# Reading an antibody interface on small ubiquitin-related modifier

The surface this binder covers on small ubiquitin-related modifier (SUMO) is mostly loop, bordered by a short helical stretch and parts of the β-sheet. It is rich in aspartate and glutamate, with a phenylalanine, a leucine and an arginine among them.

Target sequence: MRSMTAEGGRNEEGVKTENNDHINLKVAGQDGSVVQFKIKRHTPLSKLMKAYCERQGLSMRQIRFRFDGQPINETDTPAQLEMEDEDTIDVFQQQTGGVY

Starting antibody Fv: VH: QVQLVQSGAEVKKPGASVKVSCKASGYTFTSHRMHWVRQAPGQGLEWMGRISPLYGKAKYAPRLQDRVTMTRDTSTSTVYMELSSLRSEDTAVYYCARQEPGGGFDYWGQGTTVTVSS VL: DVVMTQSPLSLPVTLGQPASISCKSSQSLQYSGGGYLLHWFQQRPGQSPRRLIYKASNRSSGVPDRFSGSGSGTDFTLKISRVEAEDVGVYYCMQSFQSPKTFGQGTRLEIK

Backbone model:
Amino acid sequence: MRSMTAEGGRNEEGVKTENNDHINLKVAGQDGSVVQFKIKRHTPLSKLMKAYCERQGLSMRQIRFRFDGQPINETDTPAQLEMEDEDTIDVFQQQTGGVY
Amino acid sequence: QVQLVQSGAEVKKPGASVKVSCKASGYTFTSHRMHWVRQAPGQGLEWMGRISPLYGKAKYAPRLQDRVTMTRDTSTSTVYMELSSLRSEDTAVYYCARQEPGGGFDYWGQGTTVTVSS
Amino acid sequence: DVVMTQSPLSLPVTLGQPASISCKSSQSLQYSGGGYLLHWFQQRPGQSPRRLIYKASNRSSGVPDRFSGSGSGTDFTLKISRVEAEDVGVYYCMQSFQSPKTFGQGTRLEIK
């Protein structure tokens, strides 16, 4: 399945798919780090969020994802949120509420 | 109550530039993209581009990308559209419009008339 | 670019009668199973456009229920069940599925 890759990719044969609907998205951490993903526009962003968490050693419960300052829901797609090539998704720590 | 208030009408000569402002209020300015759409007299609507106020990142219609610049000032909740090398066919009403993600443009400014004449 | 084609371009209607406006896109606007990034705007004489319908079938707040949107894929329709005098104006469809955002040519609705 070629719905999403961390470094992006087209069909291996170099031929653009008929729908040619992949975009590159940047995922920016609060520490200034950036991980780039290539994803189909109609693929749920939960796949990108899960892949990010795996690479960073984080759980989905530890962080929140936002686009243009608004939360991203698991079923949202790049198309639904009208994301464009080279758009940035921001990652924030979930407040844990612990004191000590 | 969301409001988008644009700067006043402009009269320009060919070859000049114009900068139109759109001041937003009633919502978190950085949470919505702002688009610019123009309408020549008696004509339909033409999308010009948009800006994402959080990062100041803009994207332009290919027909205009060499002449249009969009910026914002988060301290005043204002977006700007500048169109350079003006021609008579740039005579139009220019609108700012707020994007509702997935929902098109839910609020529009009142429009700014720009007249380009010798 | 996605081409948006409206028909008719001029629509004279008798008060109280239904009106129907077609919008056809050059490619599918589907973003999910059942969701379409197609929106309708009304521009009354001398006014800014206002959104009537978003995502093909959702009525914006404050829009009378005589306005409805339908369609799928590439074919979309705006219906007005009973035209009123304040409905005079130009109606535009717009796709937001991909950049550049594009509008239909507009449909001028007039009372005959």

Binder residues carry the label VH or VL, and unlabelled residues belong to the target. Numbering is sequential along each chain. All structures and outcomes are computed predictions, which real binding may not follow. Each variant is built on, and compared with, the best design so far, called the incumbent.

## VH p.Gln99His/VL p.Lys55Tyr/VL p.Gln98Glu

These swaps weaken predicted affinity for the target, so the starting design remains the incumbent. Its VH Gln99, in CDR-H3, hydrogen-bonds to Glu82, while VL Lys55 and VL Gln98 only graze Gln80 and Arg41, respectively. The variant cannot be placed reliably on the target, leaving no new contacts to interpret. Both VL swaps make the binder more negative, which may suit an acidic surface poorly.

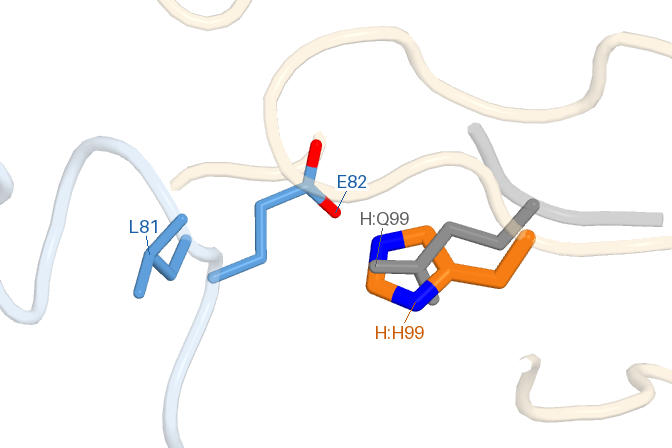
VH p.Gln99His is shown near Leu81 and Glu82, with the old side chain gray, the new one orange and target residues blue. These views use one predicted model apiece and draw its polar contacts as dashes; the text goes by what most predictions agree on, which may be fewer bonds.

## VH p.Ser31Asp/VH p.Gly103His

Once these swaps are made, the binder is expected to grip more tightly than the incumbent, and both are carried forward. In CDR-H1, VH Asp31 keeps the serine's backbone hydrogen bond to Gln70 and adds packing against Gly69. VH His103, like the glycine before it, only brushes Glu82, and VH Lys59 stops packing against Glu84. The added Gly69 contact may contribute, but neither swap is tested alone.

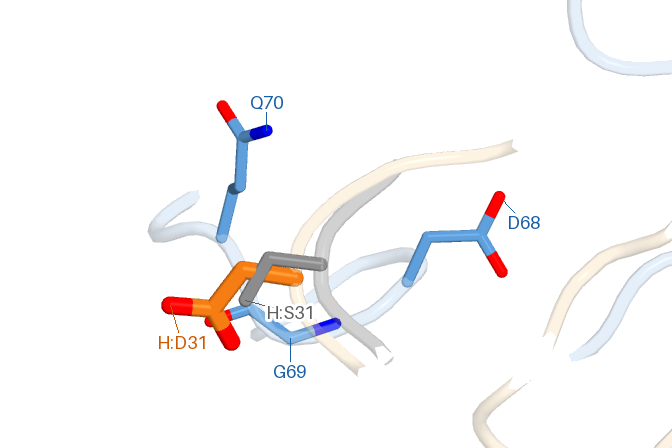
VH p.Ser31Asp is shown with Asp68, Gly69 and Gln70.

## VH p.Asp31Ser/VH p.Gln99Lys/VL p.Lys101Ala

For this binder, the trio is predicted to hinder binding and is dropped. Returning to VH Ser31 gives up the Gly69 contact. VH Lys99 replaces a hydrogen bond to Glu82 with packing and a salt bridge, while VL Ala101 loses the bridge that the incumbent's lysine makes to the same glutamate. Supplying the charge from VH apparently does not cover the combined losses.

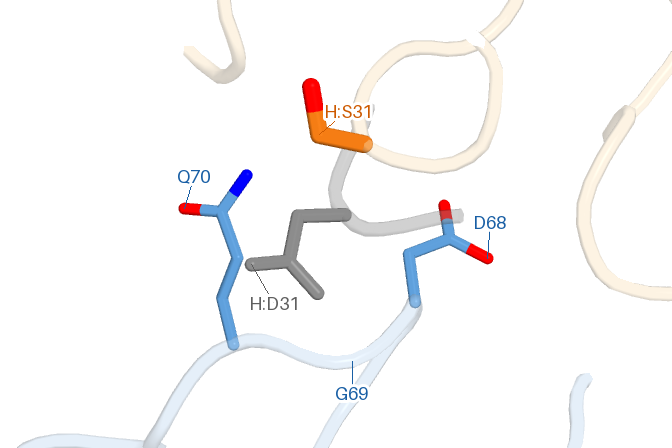
VH p.Asp31Ser appears beside Asp68, Gly69 and Gln70.

## VH p.Lys57Val/VH p.Gln99Phe

This pair greatly weakens predicted affinity, and the incumbent stays. VH Val57 loses the lysine's hydrogen bond to the Glu86 backbone. VH Phe99 rests against Glu82 but cannot hydrogen-bond to it as glutamine does. Glu82 gains VH Arg33 and VH His35 as partners, yet VH Arg50 loses its bridge to Glu84 and VH Tyr55 its packing against Thr88 and Asp90. Replacing two donors with hydrophobic groups seems to unsettle the wider interface.

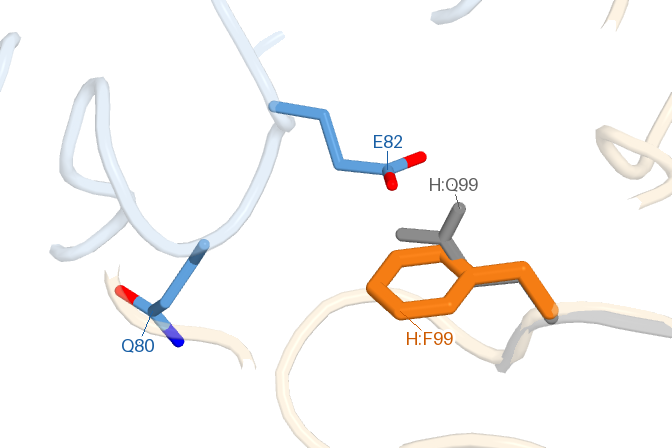
VH p.Gln99Phe is shown with Gln80 and Glu82, the old binder superimposed on the new pose.

## VH p.Arg50Asn/VH p.Gly102Ser/VL p.Gln30Thr

With these swaps made, the modelled grip is looser than the incumbent's, and none is kept. VH Arg50 bridges both Glu84 and Asp87, whereas the shorter, neutral asparagine only hydrogen-bonds to Glu84. VH Ser102 trades the glycine's backbone bond to Glu82 for contacts with Gln80, and VL Thr30 loses a marginal contact with His42. Removing a positive charge between two carboxylates is a plausible cost.

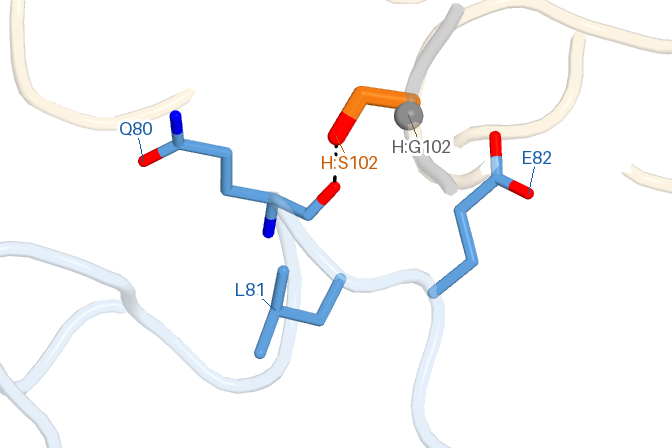
VH p.Gly102Ser is drawn with Gln80, Leu81 and Glu82.

## VH p.Tyr55Glu/VL p.Leu37Val/VL p.Phe97Tyr

This combination severely hinders predicted binding and is set aside. VH Tyr55, in CDR-H2, lies against the strand residues Thr88 and Asp90 and hydrogen-bonds to the latter. Glutamate instead puts negative charge near Asp68 and Asp90, where repulsion is likely. VL Val37 remains peripheral, like the leucine. VL Tyr97 gains a hydrogen bond to Asp21 and packs against Arg41 and Ala79, but loses the backbone bond to Arg41.

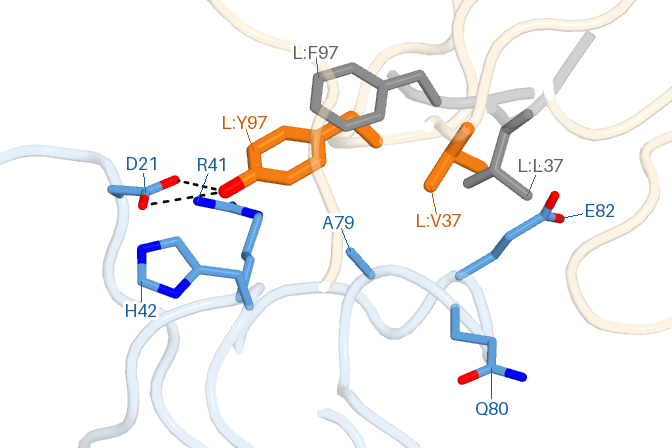
VL p.Phe97Tyr/VL p.Leu37Val is shown among Asp21, Arg41, His42, Ala79, Gln80 and Glu82.

## VH p.Pro101Ser/VL p.Leu37Lys

These swaps sharply weaken computed affinity, leaving the incumbent in place. Where leucine makes only glancing contact, VL Lys37 bridges to Glu82 and bonds to the Gln80 backbone. However, VH Ser101 loses the proline's packing against Gln70, and neighbouring VH Gly102 loses its backbone bond to Glu82. A new salt bridge may be poor compensation for disturbing CDR-H3.

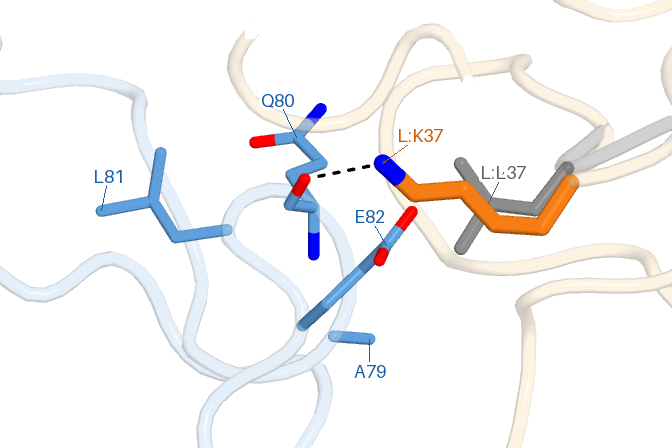
VL p.Leu37Lys appears with Ala79, Gln80, Leu81 and Glu82.

## VH p.Arg33Lys/VH p.Pro101Ser/VL p.Ser96Met

Once these swaps are in, the binder is expected to hold far more loosely than the incumbent, which stays. VH Arg33 packs against Phe67, bridges Asp68 and Asp87, and bonds to the Glu82 backbone. VH Pro101 meets Gln70, and VL Ser96 hydrogen-bonds to Glu82. No dependable model of the new complex emerges, so any explanation is tentative: lysine lacks arginine's broad array of donors, and methionine replaces a small hydroxyl with bulk.

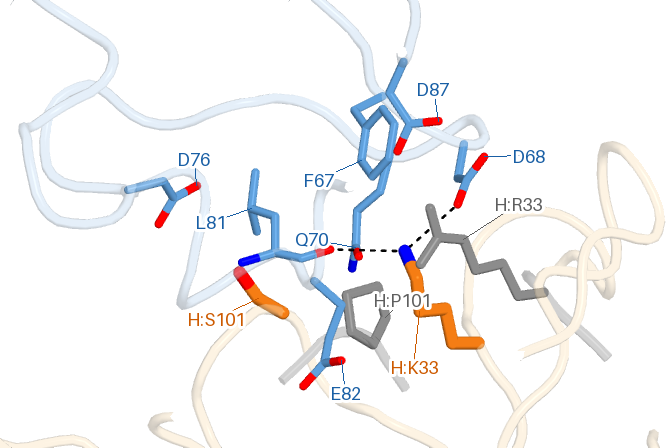
VH p.Arg33Lys/VH p.Pro101Ser is shown with target residues including Phe67, Asp68, Gln70, Glu82 and Asp87.

## VH p.Gly102Val/VL p.Tyr31Leu

For this binder, the pair strongly hinders modelled binding and is discarded. VH Val102 presses against Gln80 and Leu81 but lacks the glycine's backbone bond to Glu82. In CDR-L1, VL Leu31 preserves packing against Ala79 and Gln80 while losing a backbone bond to His42, which VL Ser32 now engages. As with serine, a side chain at VH 102 seems to interfere with the backbone's approach to Glu82.

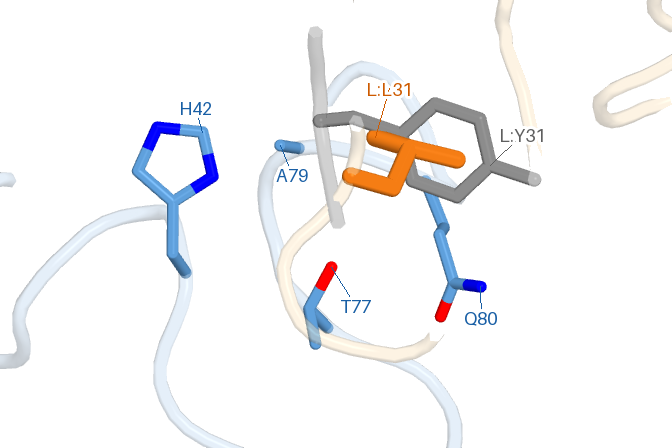
VL p.Tyr31Leu is drawn beside His42, Thr77, Ala79 and Gln80.

## VH p.Asp31Lys/VH p.Gly102Ala

These swaps lower predicted affinity and are not retained. VH Lys31 lies against Gln70 without the aspartate's backbone bond or Gly69 contact, so positive charge is no guarantee of a salt bridge here. VH Ala102 touches Gln80 and loses the bond to Glu82, suggesting that even a methyl group is too much.

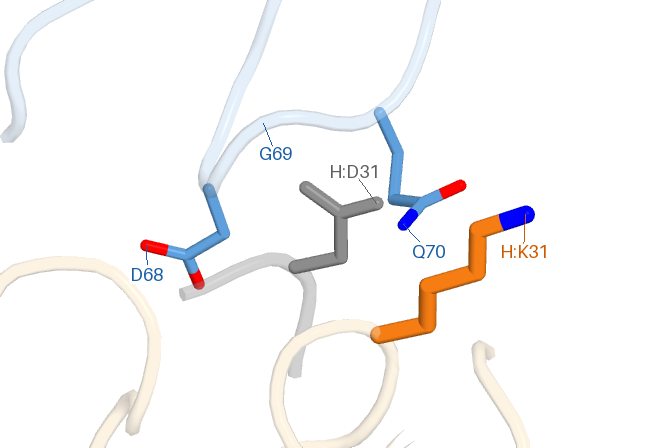
VH p.Asp31Lys is shown near Asp68, Gly69 and Gln70.

## VH p.Leu54Arg/VH p.Lys57Asn

With both CDR-H2 swaps made, the binder is predicted to grip more tightly and becomes the incumbent. VH Leu54 packs against Asp68, whereas arginine forms a salt bridge with Asp90. VH Asn57 gives up the bond to the Glu86 backbone. Elsewhere, VH Arg33 loses its Phe67 packing and VH Lys59 a bridge to Glu84. The swaps leave net charge unchanged, so the gain may reflect better placement of that charge.

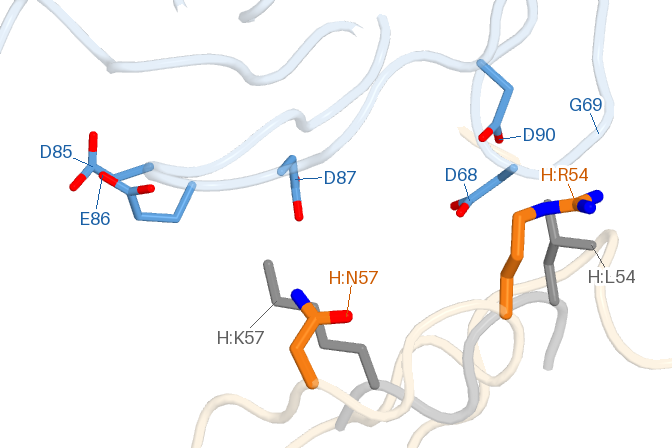
VH p.Leu54Arg/VH p.Lys57Asn appears with Asp68, Gly69, Asp85, Glu86, Asp87 and Asp90.

## VL p.Tyr31Phe/VL p.Ser96Thr/VL p.Gln98Asp

This set is predicted to hinder binding greatly and is dropped. VL Phe31 keeps the Gln80 packing and rests against His42 instead of bonding to it. VL Thr96 still hydrogen-bonds to Glu82, and neither residue at VL 98 has a lasting contact. VL Lys101 moves its bridge from Glu82 to Glu84. These modest contact changes do not explain so large a loss.

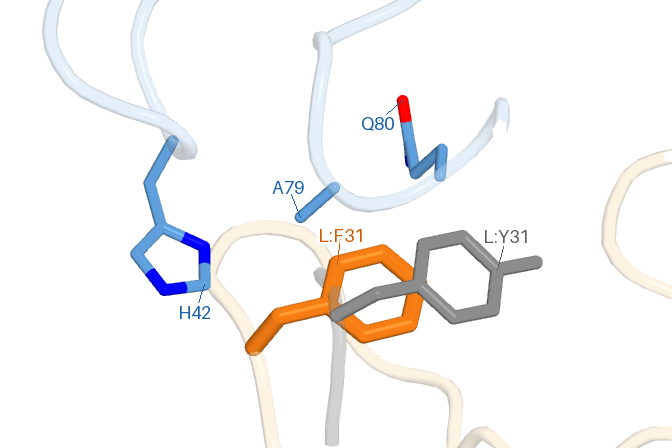
VL p.Tyr31Phe is shown with His42, Ala79 and Gln80.

## VH p.Arg54Leu/VL p.Ser96Gly/VL p.Phe97Tyr

These swaps weaken modelled affinity, so the incumbent stands. VH Leu54 forfeits the Asp90 bridge, and VL Gly96 has no hydroxyl to offer Glu82, which also loses its bond from VH Gln99. VL Tyr97 keeps the phenylalanine's contacts and adds a hydrogen bond to His42, apparently too little to offset three lost interactions with carboxylates.

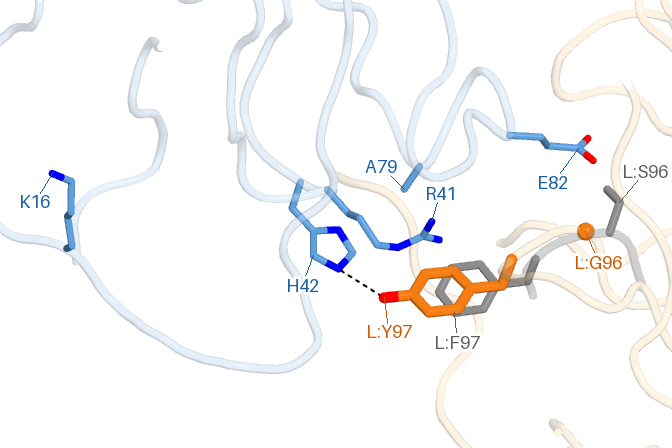
VL p.Phe97Tyr/VL p.Ser96Gly is drawn with Lys16, Arg41, His42, Ala79 and Glu82.

## VH p.Arg54Tyr/VL p.Tyr31Ile

Once this pair is introduced, the expected grip is far looser than the incumbent's, and neither swap is kept. VH Tyr54 lies against Asp68 and Gly69 in place of bridging to Asp90. VL Ile31 packs against Ala79 and Gln80 but lacks the backbone bond to His42, and VL Lys101 loses its Glu82 bridge. New hydrogen bonds from VH Ser52 to Asp68 and VL Ser99 to Glu84 seem unable to replace two ion pairs.

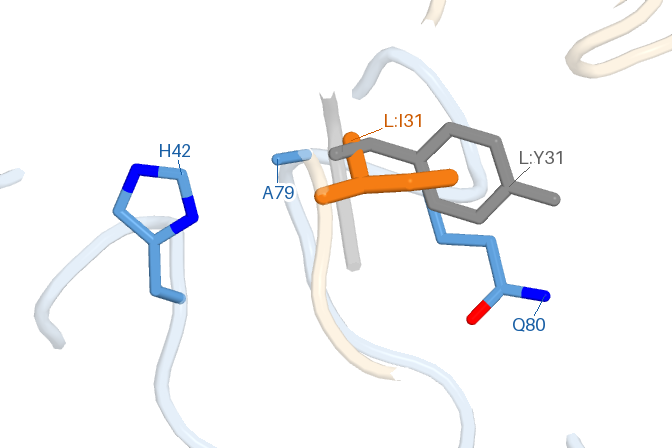
VL p.Tyr31Ile appears beside His42, Ala79 and Gln80.

## VH p.Ser52Val/VH p.Pro101Ile/VL p.Lys101Arg

For this binder, the trio helps predicted binding, and all three swaps enter the incumbent. Where VH Pro101 meets polar Gln70, isoleucine packs against Phe67 and Leu81, a natural hydrophobic match. VL Arg101 bridges to Glu84 where the lysine bridges to Glu82, and VH Val52, like serine, only skims Asp68. VH Arg33 also regains its Phe67 contact. Covering the nonpolar patch is a plausible benefit, although the contributions cannot be separated.

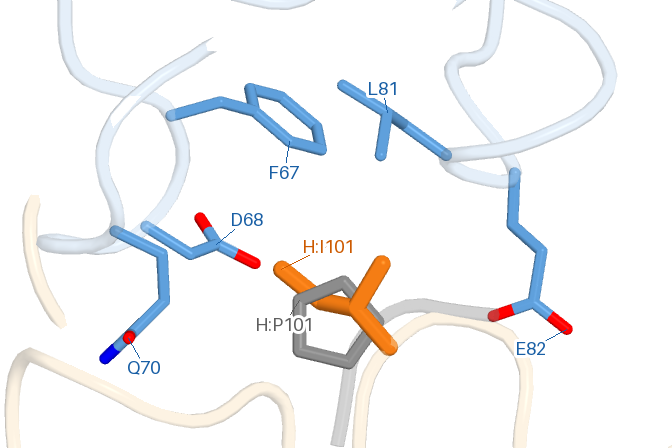
VH p.Pro101Ile is shown among Phe67, Asp68, Gln70, Leu81 and Glu82.

## VL p.Tyr31Asn/VL p.Ser99Ala

This pair leaves predicted affinity about as it is, and the incumbent is retained. VL Asn31 reduces the tyrosine's packing against Ala79 and Gln80 to a light touch, and VL Ala99 loses a faint contact with Glu84. In this background, the aromatic ring appears dispensable.

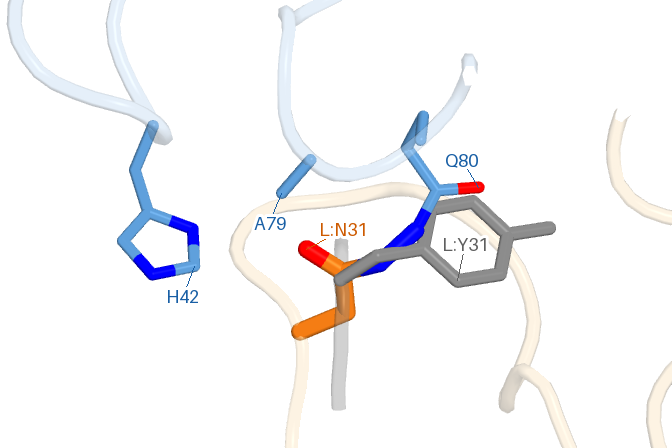
VL p.Tyr31Asn is drawn near His42, Ala79 and Gln80.

## VH p.Gln99His/VL p.Tyr31Phe

With these swaps made, the binder is expected to grip about as tightly as the incumbent, which stays. VH His99 preserves the hydrogen bond to Glu82 and adds packing, while VL Phe31 keeps contact with Gln80 but not Ala79. Each swap also occurs in an earlier, poorer variant, so those losses may stem from the accompanying swaps or the different background.

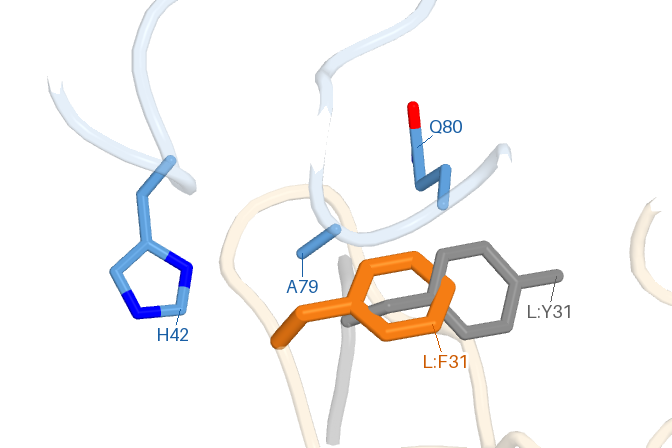
VL p.Tyr31Phe appears with His42, Ala79 and Gln80.

## The resulting design

The best design is the incumbent established by VH p.Ser52Val/VH p.Pro101Ile/VL p.Lys101Arg. It also carries VH p.Ser31Asp/VH p.Gly103His and VH p.Leu54Arg/VH p.Lys57Asn. Its predicted binding is far better than the starting design's, and its interface is modelled with confidence.

Final sequences: VH: QVQLVQSGAEVKKPGASVKVSCKASGYTFTDHRMHWVRQAPGQGLEWMGRIVPRYGNAKYAPRLQDRVTMTRDTSTSTVYMELSSLRSEDTAVYYCARQEIGHGFDYWGQGTTVTVSS VL: DVVMTQSPLSLPVTLGQPASISCKSSQSLQYSGGGYLLHWFQQRPGQSPRRLIYKASNRSSGVPDRFSGSGSGTDFTLKISRVEAEDVGVYYCMQSFQSPRTFGQGTRLEIK

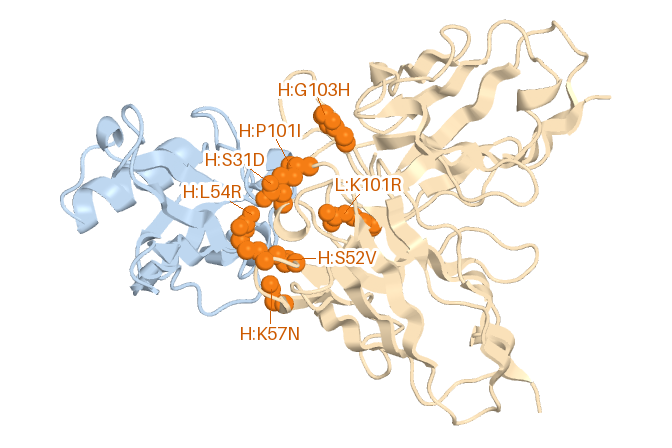
The whole final complex is shown with the target pale blue, the binder pale orange and side chains that differ from the start as orange spheres.

## What this target wants from a binder

Every variant combines swaps, so preferences at single positions are inferences. The predictions chiefly favor positive side chains placed directly against the target's carboxylates: VH Arg33 at Asp68 and Asp87, VH Arg50 at Glu84 and Asp87, VH Arg54 at Asp90, and VL Arg101 at Glu84.

Around Glu82 they favor hydrogen-bond donors, namely glutamine or histidine at VH 99, a small serine at VL 96, and the backbone of glycine at VH 102. Packing comes from a hydrophobic isoleucine at VH 101, against Phe67 and Leu81, and from tyrosine at VH 55, which covers Thr88 and bonds to Asp90. VL 31 appears more tolerant, accepting asparagine or phenylalanine in the final background, although earlier variants with leucine or isoleucine there fare poorly.

The predictions disfavor an acid at VH 55, a side chain at VH 102, serine at VH 101, a nonpolar ring at VH 99, and replacement of the bridging arginines. They tend to reward new contacts when the hydrogen bonds from CDR-H3 and CDR-L3 to Glu82 stay in place.